User: The target is a bacterial stress-response A/B barrel domain-containing protein, and the binder is a nanobody.

Target sequence: MIKHVVMWEFKDQAAGNTKEENIELAAEKLCSLKDLVEQIKFLEVGKNINQSGAAYELVLITEFESSADLDQYQIHPEHEKVKTFIGEVAAKRVLVDYEK

Starting nanobody: DVQLVESGGGLVQAGGSLRLSCAASGFTFHRYFMYWGRQAPGKGREWVSGISWNGRNTAYASSVKGRFTISRDNAKNTLYLQMNNLKPEDTALYYCVKLLIERDPNTLRVNSNNYWGQGTQVTVSS

Predicted starting complex, target first:
């Protein structure tokens, strides 16, 4: 199993919305991917509860059976739509992929 | 039992309008995010539009933005999709989807598939 973990910080305002609104929209769009991309075997989205300056604001945790399945996810049309929205509203993105 | 029953589909000419409805039961509707998905013949499922539990936050696929409007009536446990200026490429089976996300702010989890209705057919002729 491959774990794909992504974290974002968001712009204070983007796409005509506040940061909090965009975090909720991003979470909704990310959660919908579980139904739309068959390669996703596990999906969790979590909102940050830590108030320190080191904290990111949203995490995606996904699992795939193989690196080939992760590659298919990354080029999937529904993933590209979500990536486009998040690219408009996010300020920073980090990721870790690891084998489980 | 979660039940989602879509209605309001039909045959319409390009440029026309339809209003889809989704009657929801078996869960506390106003606590959950909802979306409309669609599937054209021979294609994969596609996200169309989503709405937060209180209706304040909405989002649209770029292909429908400006033409479609999602809304919800939490008193009637009903989700809506107003579709204007319909195009042949909008032809699909439209599904109401209950997300596993609810308004509880601290943890969003999706360990299983979200709930999908049976769908309502929209056919747009040129």
């Amino acid at each position: 199993m491959i774990k794909h973990v992504v974290m974002w910080e968001f712009k204070d305002q983007a796409a005509g919305n506040t940061k909090e609104e965009n975090i909720e929209l991003a979470a909704e769009k990310l959660c919908s991917l579980k139904d739309l991309v068959e390669q996703i075997k596990f999906l969790e989205v979590g909102k940050n509860i830590n108030q320190s300056g080191a904290a990111y604001e949203l995490v995606l945790i996904t699992e795939f059976e193989s690196s080939a399945d992760l590659d298919q996810y990354q080029i999937h049309p529904e993933h590209e739509k979500v990536k486009t929205f998040i690219g408009e509203v996010a300020a920073k993105r980090v990721l870790v992929d690891y084998e489980k | 039992d979660v039940q989602l029953v879509e209605s309001g589909g039909g045959l319409v000419q390009a440029g026309g309008s339809l209003r889809l409805s989704c009657a929801a039961s078996g869960f506390t509707f106003h606590r959950y995010f909802m979306y409309w998905g669609r599937q054209a013949p021979g294609k994969g499922r596609e996200w169309v539009s989503g709405i937060s539990w209180n209706g304040r936050n909405t989002a649209y696929a770029s292909s429908v933005k400006g033409r479609f409007t999602i809304s919800r009536d939490n008193a009637k446990n009903t989700l809506y999709l107003q579709m204007n200026n319909l195009k042949p490429e909008d032809t699909a089976l439209y599904y109401c989807v209950k997300l596993l996300i609810e308004r509880d702010p601290n943890t969003l989890r999706v360990n299983s598939n979200n709930y999908w209705g049976q769908g309502t057919q929209v056919t747009v002729s040129s």

How does this design sit on the target?

Reply: The predictions cannot place it reliably. Every structure and binding outcome discussed here is computed, not measured. Residues are numbered sequentially along each chain, without an antibody numbering scheme. All swaps are in the nanobody, and each candidate is compared with the parent sequence, meaning the best design so far.

User: What does N57D+N114F do?

Reply: It gives a predicted loss. The swaps put an acid in CDR2 and an aromatic ring in CDR3, but neither version has a dependable pose, so contacts cannot explain the result.

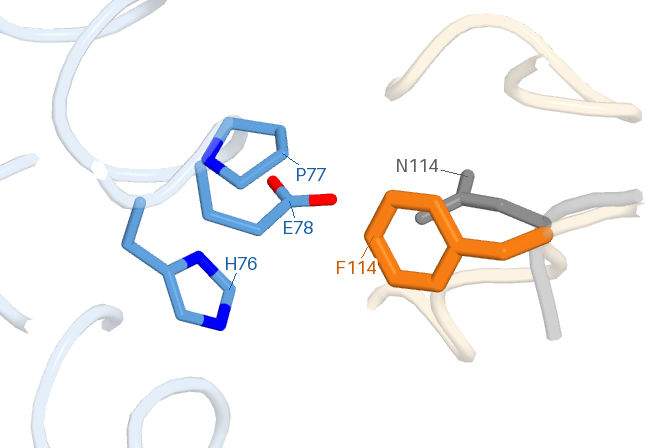
N114F is shown with the old binder laid onto the new pose, the old side chain gray, the new one orange, and target H76, P77 and E78 blue. The close-ups each come from a single predicted structure, whose polar contacts are dashed; only those that persist from model to model count as bonds in the text.

User: And Y35L+G50R+L108V?

Reply: The modelled interface deteriorates. CDR1 loses a ring, CDR2 gains a long cationic side chain, and a CDR3 leucine shortens. The placement stays uncertain, and no single swap can be blamed.

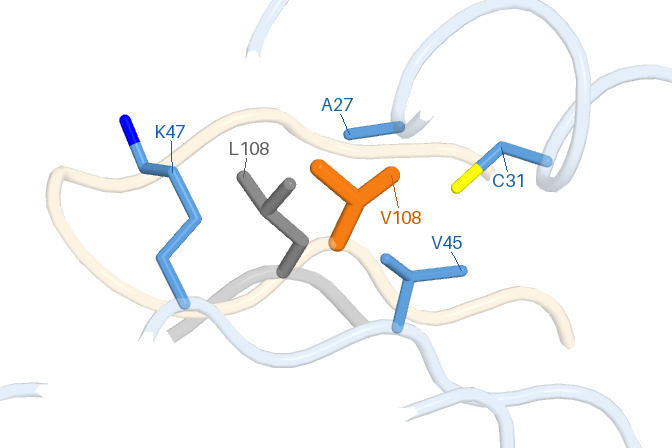
L108V appears with target A27, C31, V45 and K47.

User: How does G50H+N57Y+L99F+N106L fare?

Reply: This is also a predicted loss. Three new rings and a leucine across CDR2 and CDR3 leave the nanobody without a clear position, so the starting design remains the parent sequence.

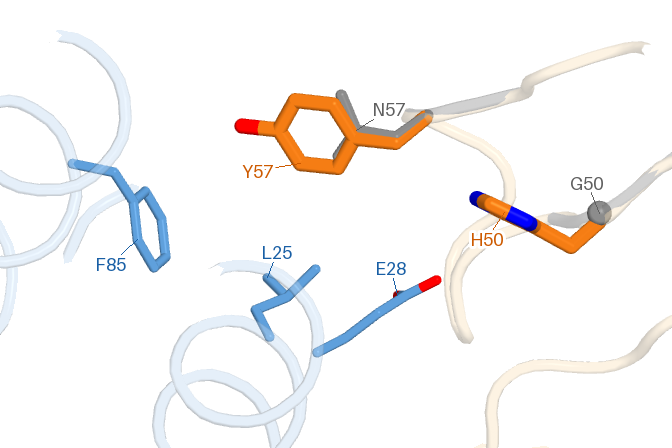
N57Y+G50H is shown near target L25, E28 and F85, with the old binder overlaid on the new pose.

User: What about N57L+P105G+N106G?

Reply: The modelled interface improves, and this becomes the parent sequence. A defined pose emerges, with L57 in CDR2 resting against target E21, E24 and L25. Leucine suits that helical patch because even glutamates offer nonpolar carbons beneath their charged tips. In CDR3, G106 forms a backbone-to-backbone hydrogen bond with target K47, while G105 has no lasting contact. The glycines may free the loop to reach that strand, though the three swaps share the credit.

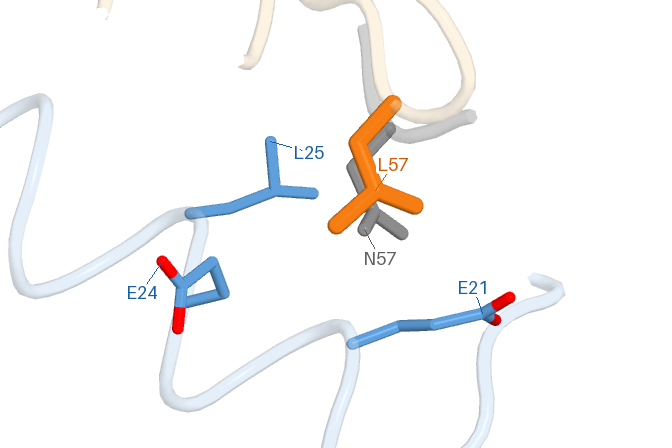
N57L is drawn beside target E21, E24 and L25.

User: What happens with D104R+S112G?

Reply: A predicted gain follows, and both CDR3 swaps carry forward. Position 104 has no stable target contact before or after, and G112 gives up the serine's faint touch on target K34. Elsewhere, binder L100, L108 and V110 now pack against target C31, E24 and V45, respectively. Binder R109 loses its packing against target E44, and binder N114 its backbone bond to target D35. The benefit seems indirect, perhaps from the loop settling differently.

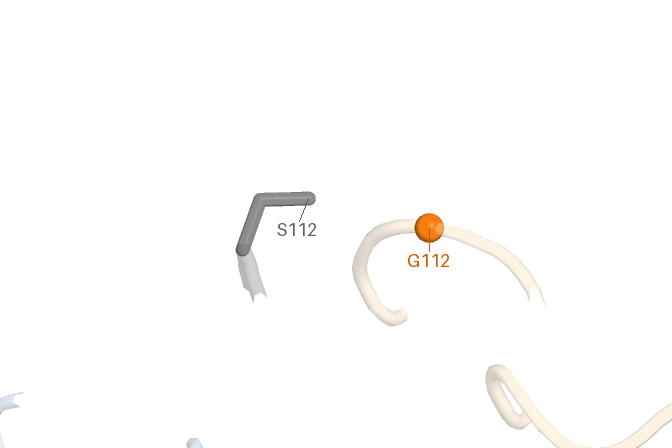
S112G is shown with the old binder laid onto the new pose and no target residue near enough to draw.

User: And N114G on its own?

Reply: It improves the modelled interface and joins the parent sequence. The CDR3 asparagine hydrogen-bonds to the backbone of target C31 and both bonds to and leans on target D35. Glycine instead meets D35 through its backbone, and the pose shifts. Binder Y35 and G106 pick up hydrogen bonds to target E28 and K47, and binder T107 packs against target E44, while binder L99, L100 and I101 each lose some packing. Removing the side chain plausibly lets the backbone approach the acid more comfortably.

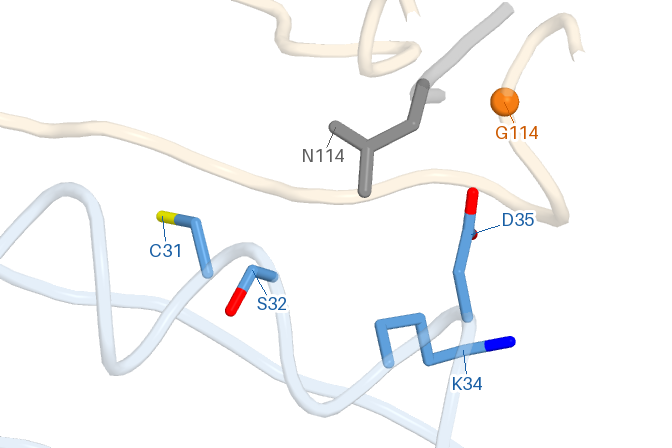
N114G appears with target C31, S32, K34 and D35.

User: What comes of R31D+N54D+L100A+N113P?

Reply: The result is a predicted gain, and all four swaps are kept. Positions 31, 54 and 100, one in each CDR, hold no steady contact in either version. N113 grazes target K34 and D35, whereas P113 grazes only D35, and binder V110 stops packing against target L43. These contacts do not explain the gain. Proline might stiffen CDR3, but its effect is not isolated.

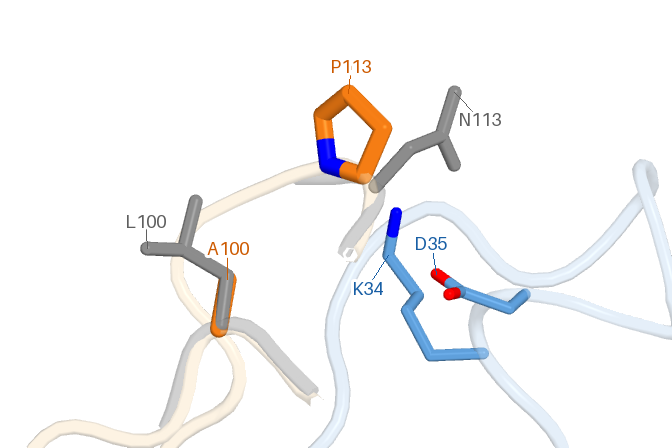
N113P+L100A is shown with target K34 and D35.

User: How about G112D+G114D?

Reply: The modelled interface deteriorates sharply. In the parent sequence, G112 lightly touches target D35 and G114 makes a backbone hydrogen bond to it. With both aspartates, there is no reliable pose. Charge repulsion from D35 is a likely cause, possibly along with crowding or lost backbone freedom.

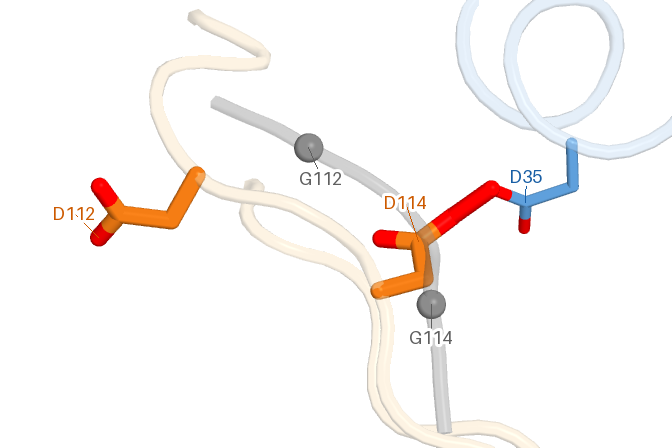
G112D+G114D is drawn with target D35.

User: What does F33Y+L57G+R109S give?

Reply: A large predicted loss. In CDR1, the ring at 33 stays on target E28 but trades E24 for L25. G57 only skims target N17, E21 and L25, where leucine packs against the helix. S109 merely brushes target L43 and E44, giving up arginine's packing against target F42 and salt bridge with E44. Other contacts come and go, but stripping two well-engaged side chains probably outweighs the additions.

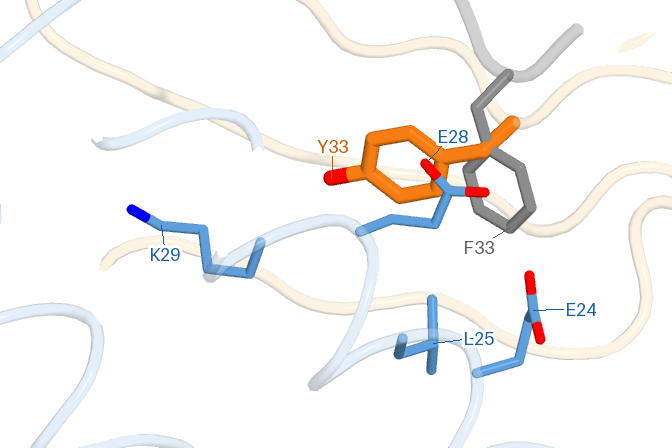
F33Y appears among target E24, L25, E28 and K29.

User: And F33I+R56S?

Reply: Here too the predicted loss is large, and the nanobody no longer has a clear placement. In the parent sequence, F33 lies against target E24 and E28, while R56 in CDR2 hardly reaches target E21. That makes the lost flat ring the likelier cause, although the swaps are not separated.

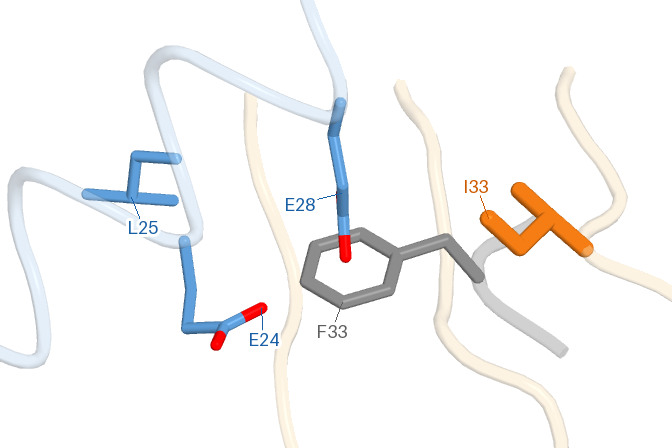
F33I is shown beside target E24, L25 and E28.

User: What about F33V+I101V?

Reply: The modelled interface deteriorates greatly. V33 keeps target E28 but loses E24, and V101 in CDR3 lacks isoleucine's contact with target C31. As the pose shifts, target E28 loses its hydrogen bond with binder Y35 and its salt bridge with binder R103, and target D35 loses its bond with binder W116. The smaller side chains may be too short to support the original seating.

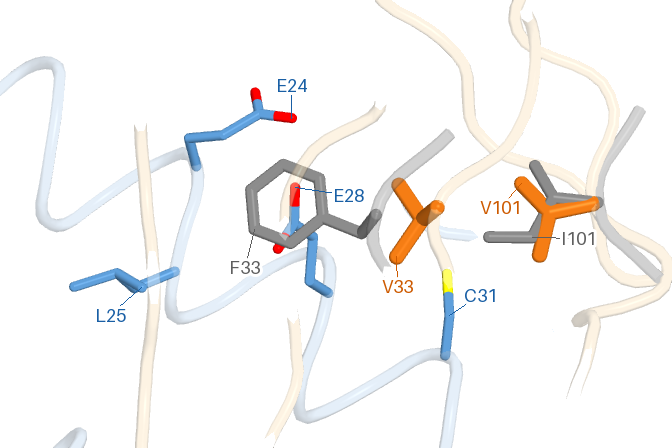
F33V+I101V is drawn with target E24, L25, E28 and C31.

User: How does R56K+L99F+L108Y turn out?

Reply: It brings a large predicted loss. K56 drops a marginal contact with target E21, but both CDR3 rings add contacts. F99 retains target C31 and S32 and also reaches E28. Y108 preserves the packing against target A27 and C31 and the backbone bond to V45, adding a hydrogen bond to E24. The contacts alone do not explain the loss; the rings may simply be too bulky for these sites.

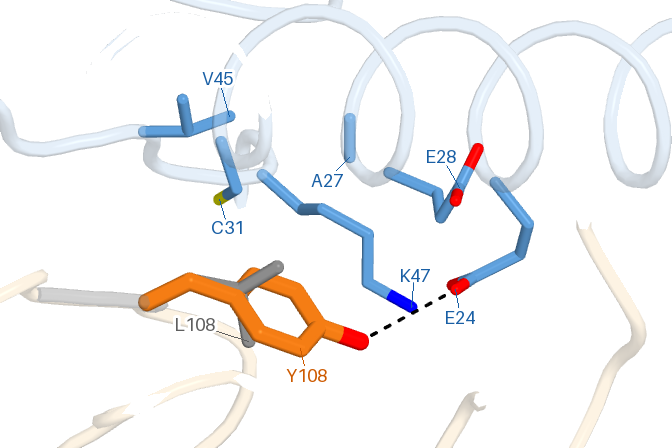
L108Y appears with target E24, A27, E28, C31, V45 and K47.

User: What does E102K do?

Reply: The modelled interface is essentially unchanged, so the parent sequence stays. Neither side chain at this CDR3 position engages the target consistently, which may be why reversing the charge matters little. Binder W53 gains packing against target E24 without evident benefit.

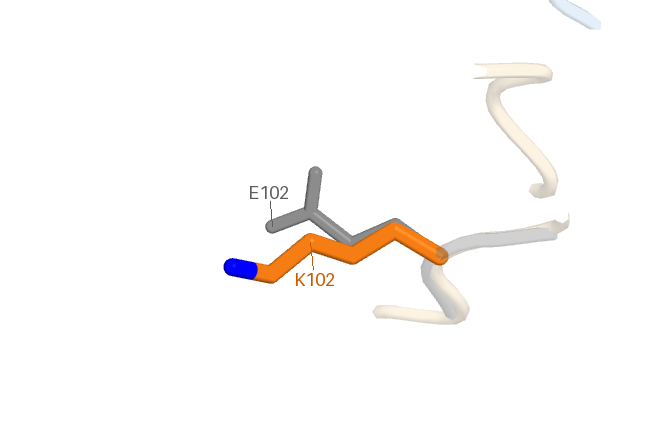
E102K is shown with no target residue close enough to draw.

User: And L108V+R109Y?

Reply: The predicted loss is large. V108 keeps the backbone bond to target V45 but no longer packs against A27 and C31. Y109 rests on target E44, without the salt bridge or the contact with target F42. Binder I101 also leaves target C31, and binder Y35 exchanges its bond to target E28 for packing against S32. Backbone pairing alone seems insufficient to hold this stretch of CDR3.

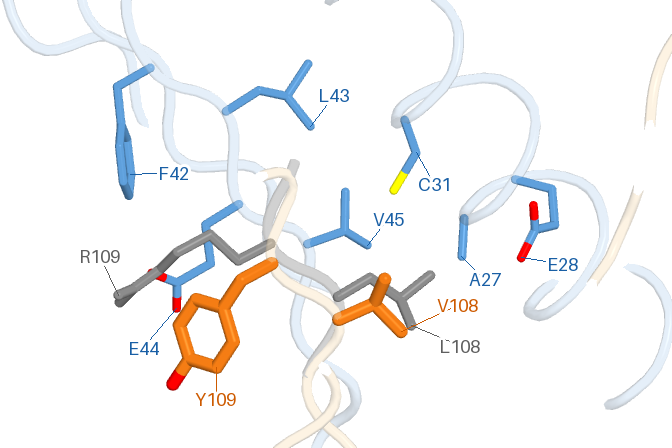
L108V+R109Y is drawn with target A27, E28, C31, F42, L43, E44 and V45.

User: What happens with G114S?

Reply: The modelled interface deteriorates markedly. Serine keeps the backbone bond to target D35 and adds another through its hydroxyl. However, binder W116 loses its bond to D35, binder F33 loses target E24, and binder Y35 moves from target E28 to S32. Since glycine also outperforms asparagine here, even a small side chain probably disturbs the surrounding fit more than an extra hydrogen bond repays.

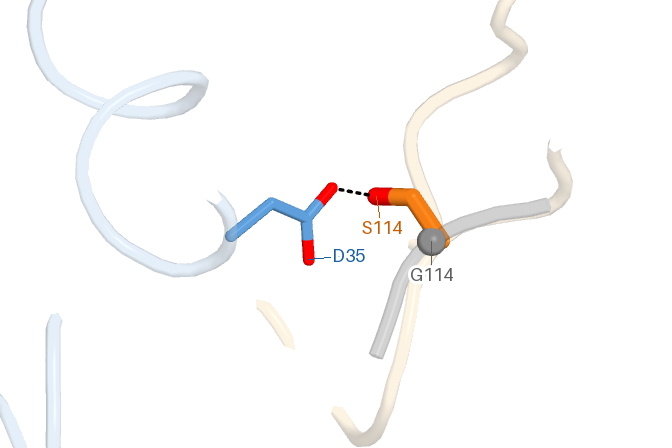
G114S appears next to target D35.

User: How about L57F+A59L+V97L+L99V?

Reply: This candidate shows a large predicted loss and has no dependable pose. In the parent sequence, L57 packs against target E21, E24 and L25, and L99 against target C31 and S32. Binder A59 just touches target L25 and K29, as binder V97 does target D35. Enlarging three side chains while shortening another may spoil the fit along the helix, but individual effects are unresolved.

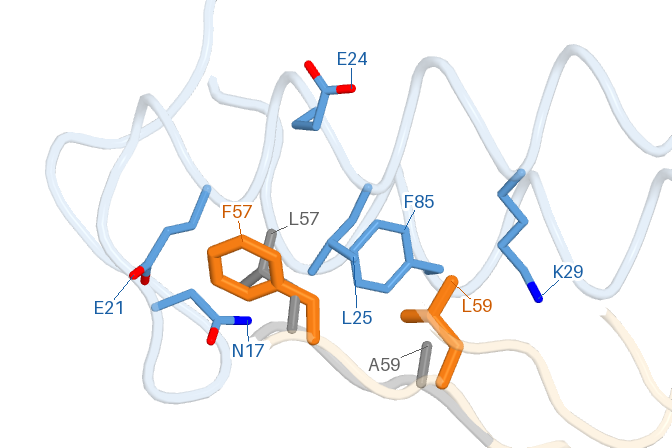
L57F+A59L is shown with target N17, E21, E24, L25, K29 and F85.

User: What does W53A+E102K give?

Reply: The modelled interface improves, and both swaps are kept. Neither position has a persistent target contact before or after. Binder F33 moves from target E24 to L25, and binder Y35 trades its bond with target E28 for packing against S32. Because E102K alone is neutral, the gain points to W53A in CDR2, by itself or together with the lysine. Removing the large ring may let neighbouring residues settle, though similar contact changes also occur in losing candidates.

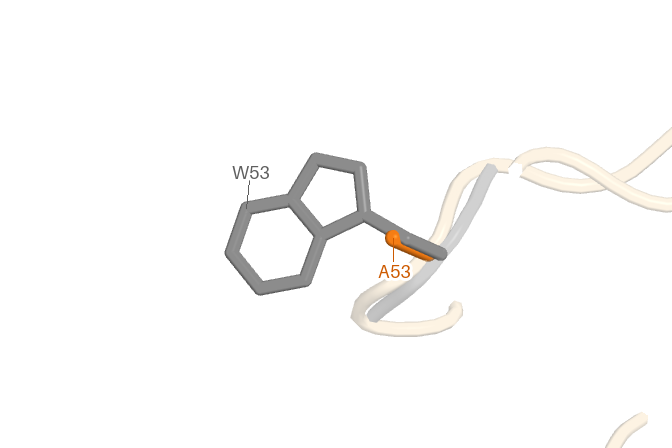
W53A is shown with no target residue within drawing range.

User: Which design is best overall?

Reply: It is the one just described, a large predicted gain over the start with a confidently modelled interface. It carries R31D+W53A+N54D+N57L+L100A+E102K+D104R+P105G+N106G+S112G+N113P+N114G.

Final sequence: DVQLVESGGGLVQAGGSLRLSCAASGFTFHDYFMYWGRQAPGKGREWVSGISADGRLTAYASSVKGRFTISRDNAKNTLYLQMNNLKPEDTALYYCVKLAIKRRGGTLRVNGPGYWGQGTQVTVSS

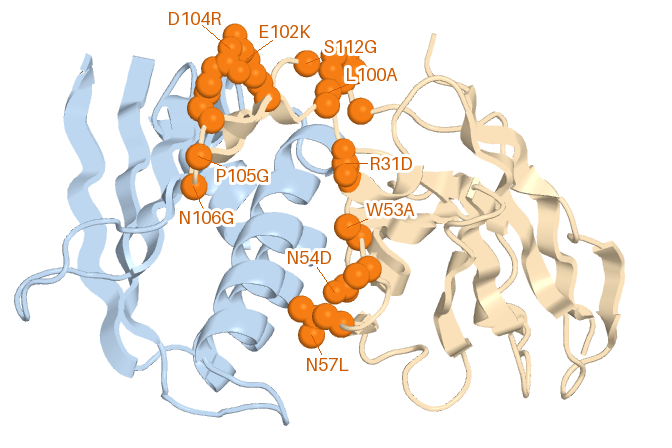
The whole final complex shows the target in pale blue and the binder in pale orange, with side chains that differ from the start as orange spheres.

User: What does this target want from a binder?

Reply: The predictions favor well-sized nonpolar side chains along the target's helical face. Binder F33 and L57 cover the patch around target L25, while binder L99, I101, L108 and V110 gather around target C31. Alongside, the backbones of binder G106, L108 and V110 pair with the target strand at K47, V45 and L43.

Target acids supply the polar anchors: E28 pairs with binder R103, E44 with binder R109, and D35 with binder W116 and the backbone of G114. From the framework, binder E46 forms a salt bridge with target K81 despite lying near the like-charged E78, and binder W47 contacts target K29 and E78.

The clearest preference, supported by single swaps, is glycine at binder position 114. Evidence from combined swaps also favors keeping phenylalanine at 33, leucine at 57, 99 and 108, isoleucine at 101 and arginine at 109, with a small residue at 53. The predictions argue against placing acids beside target D35, trimming the side chains that pack, or enlarging them just to add contacts.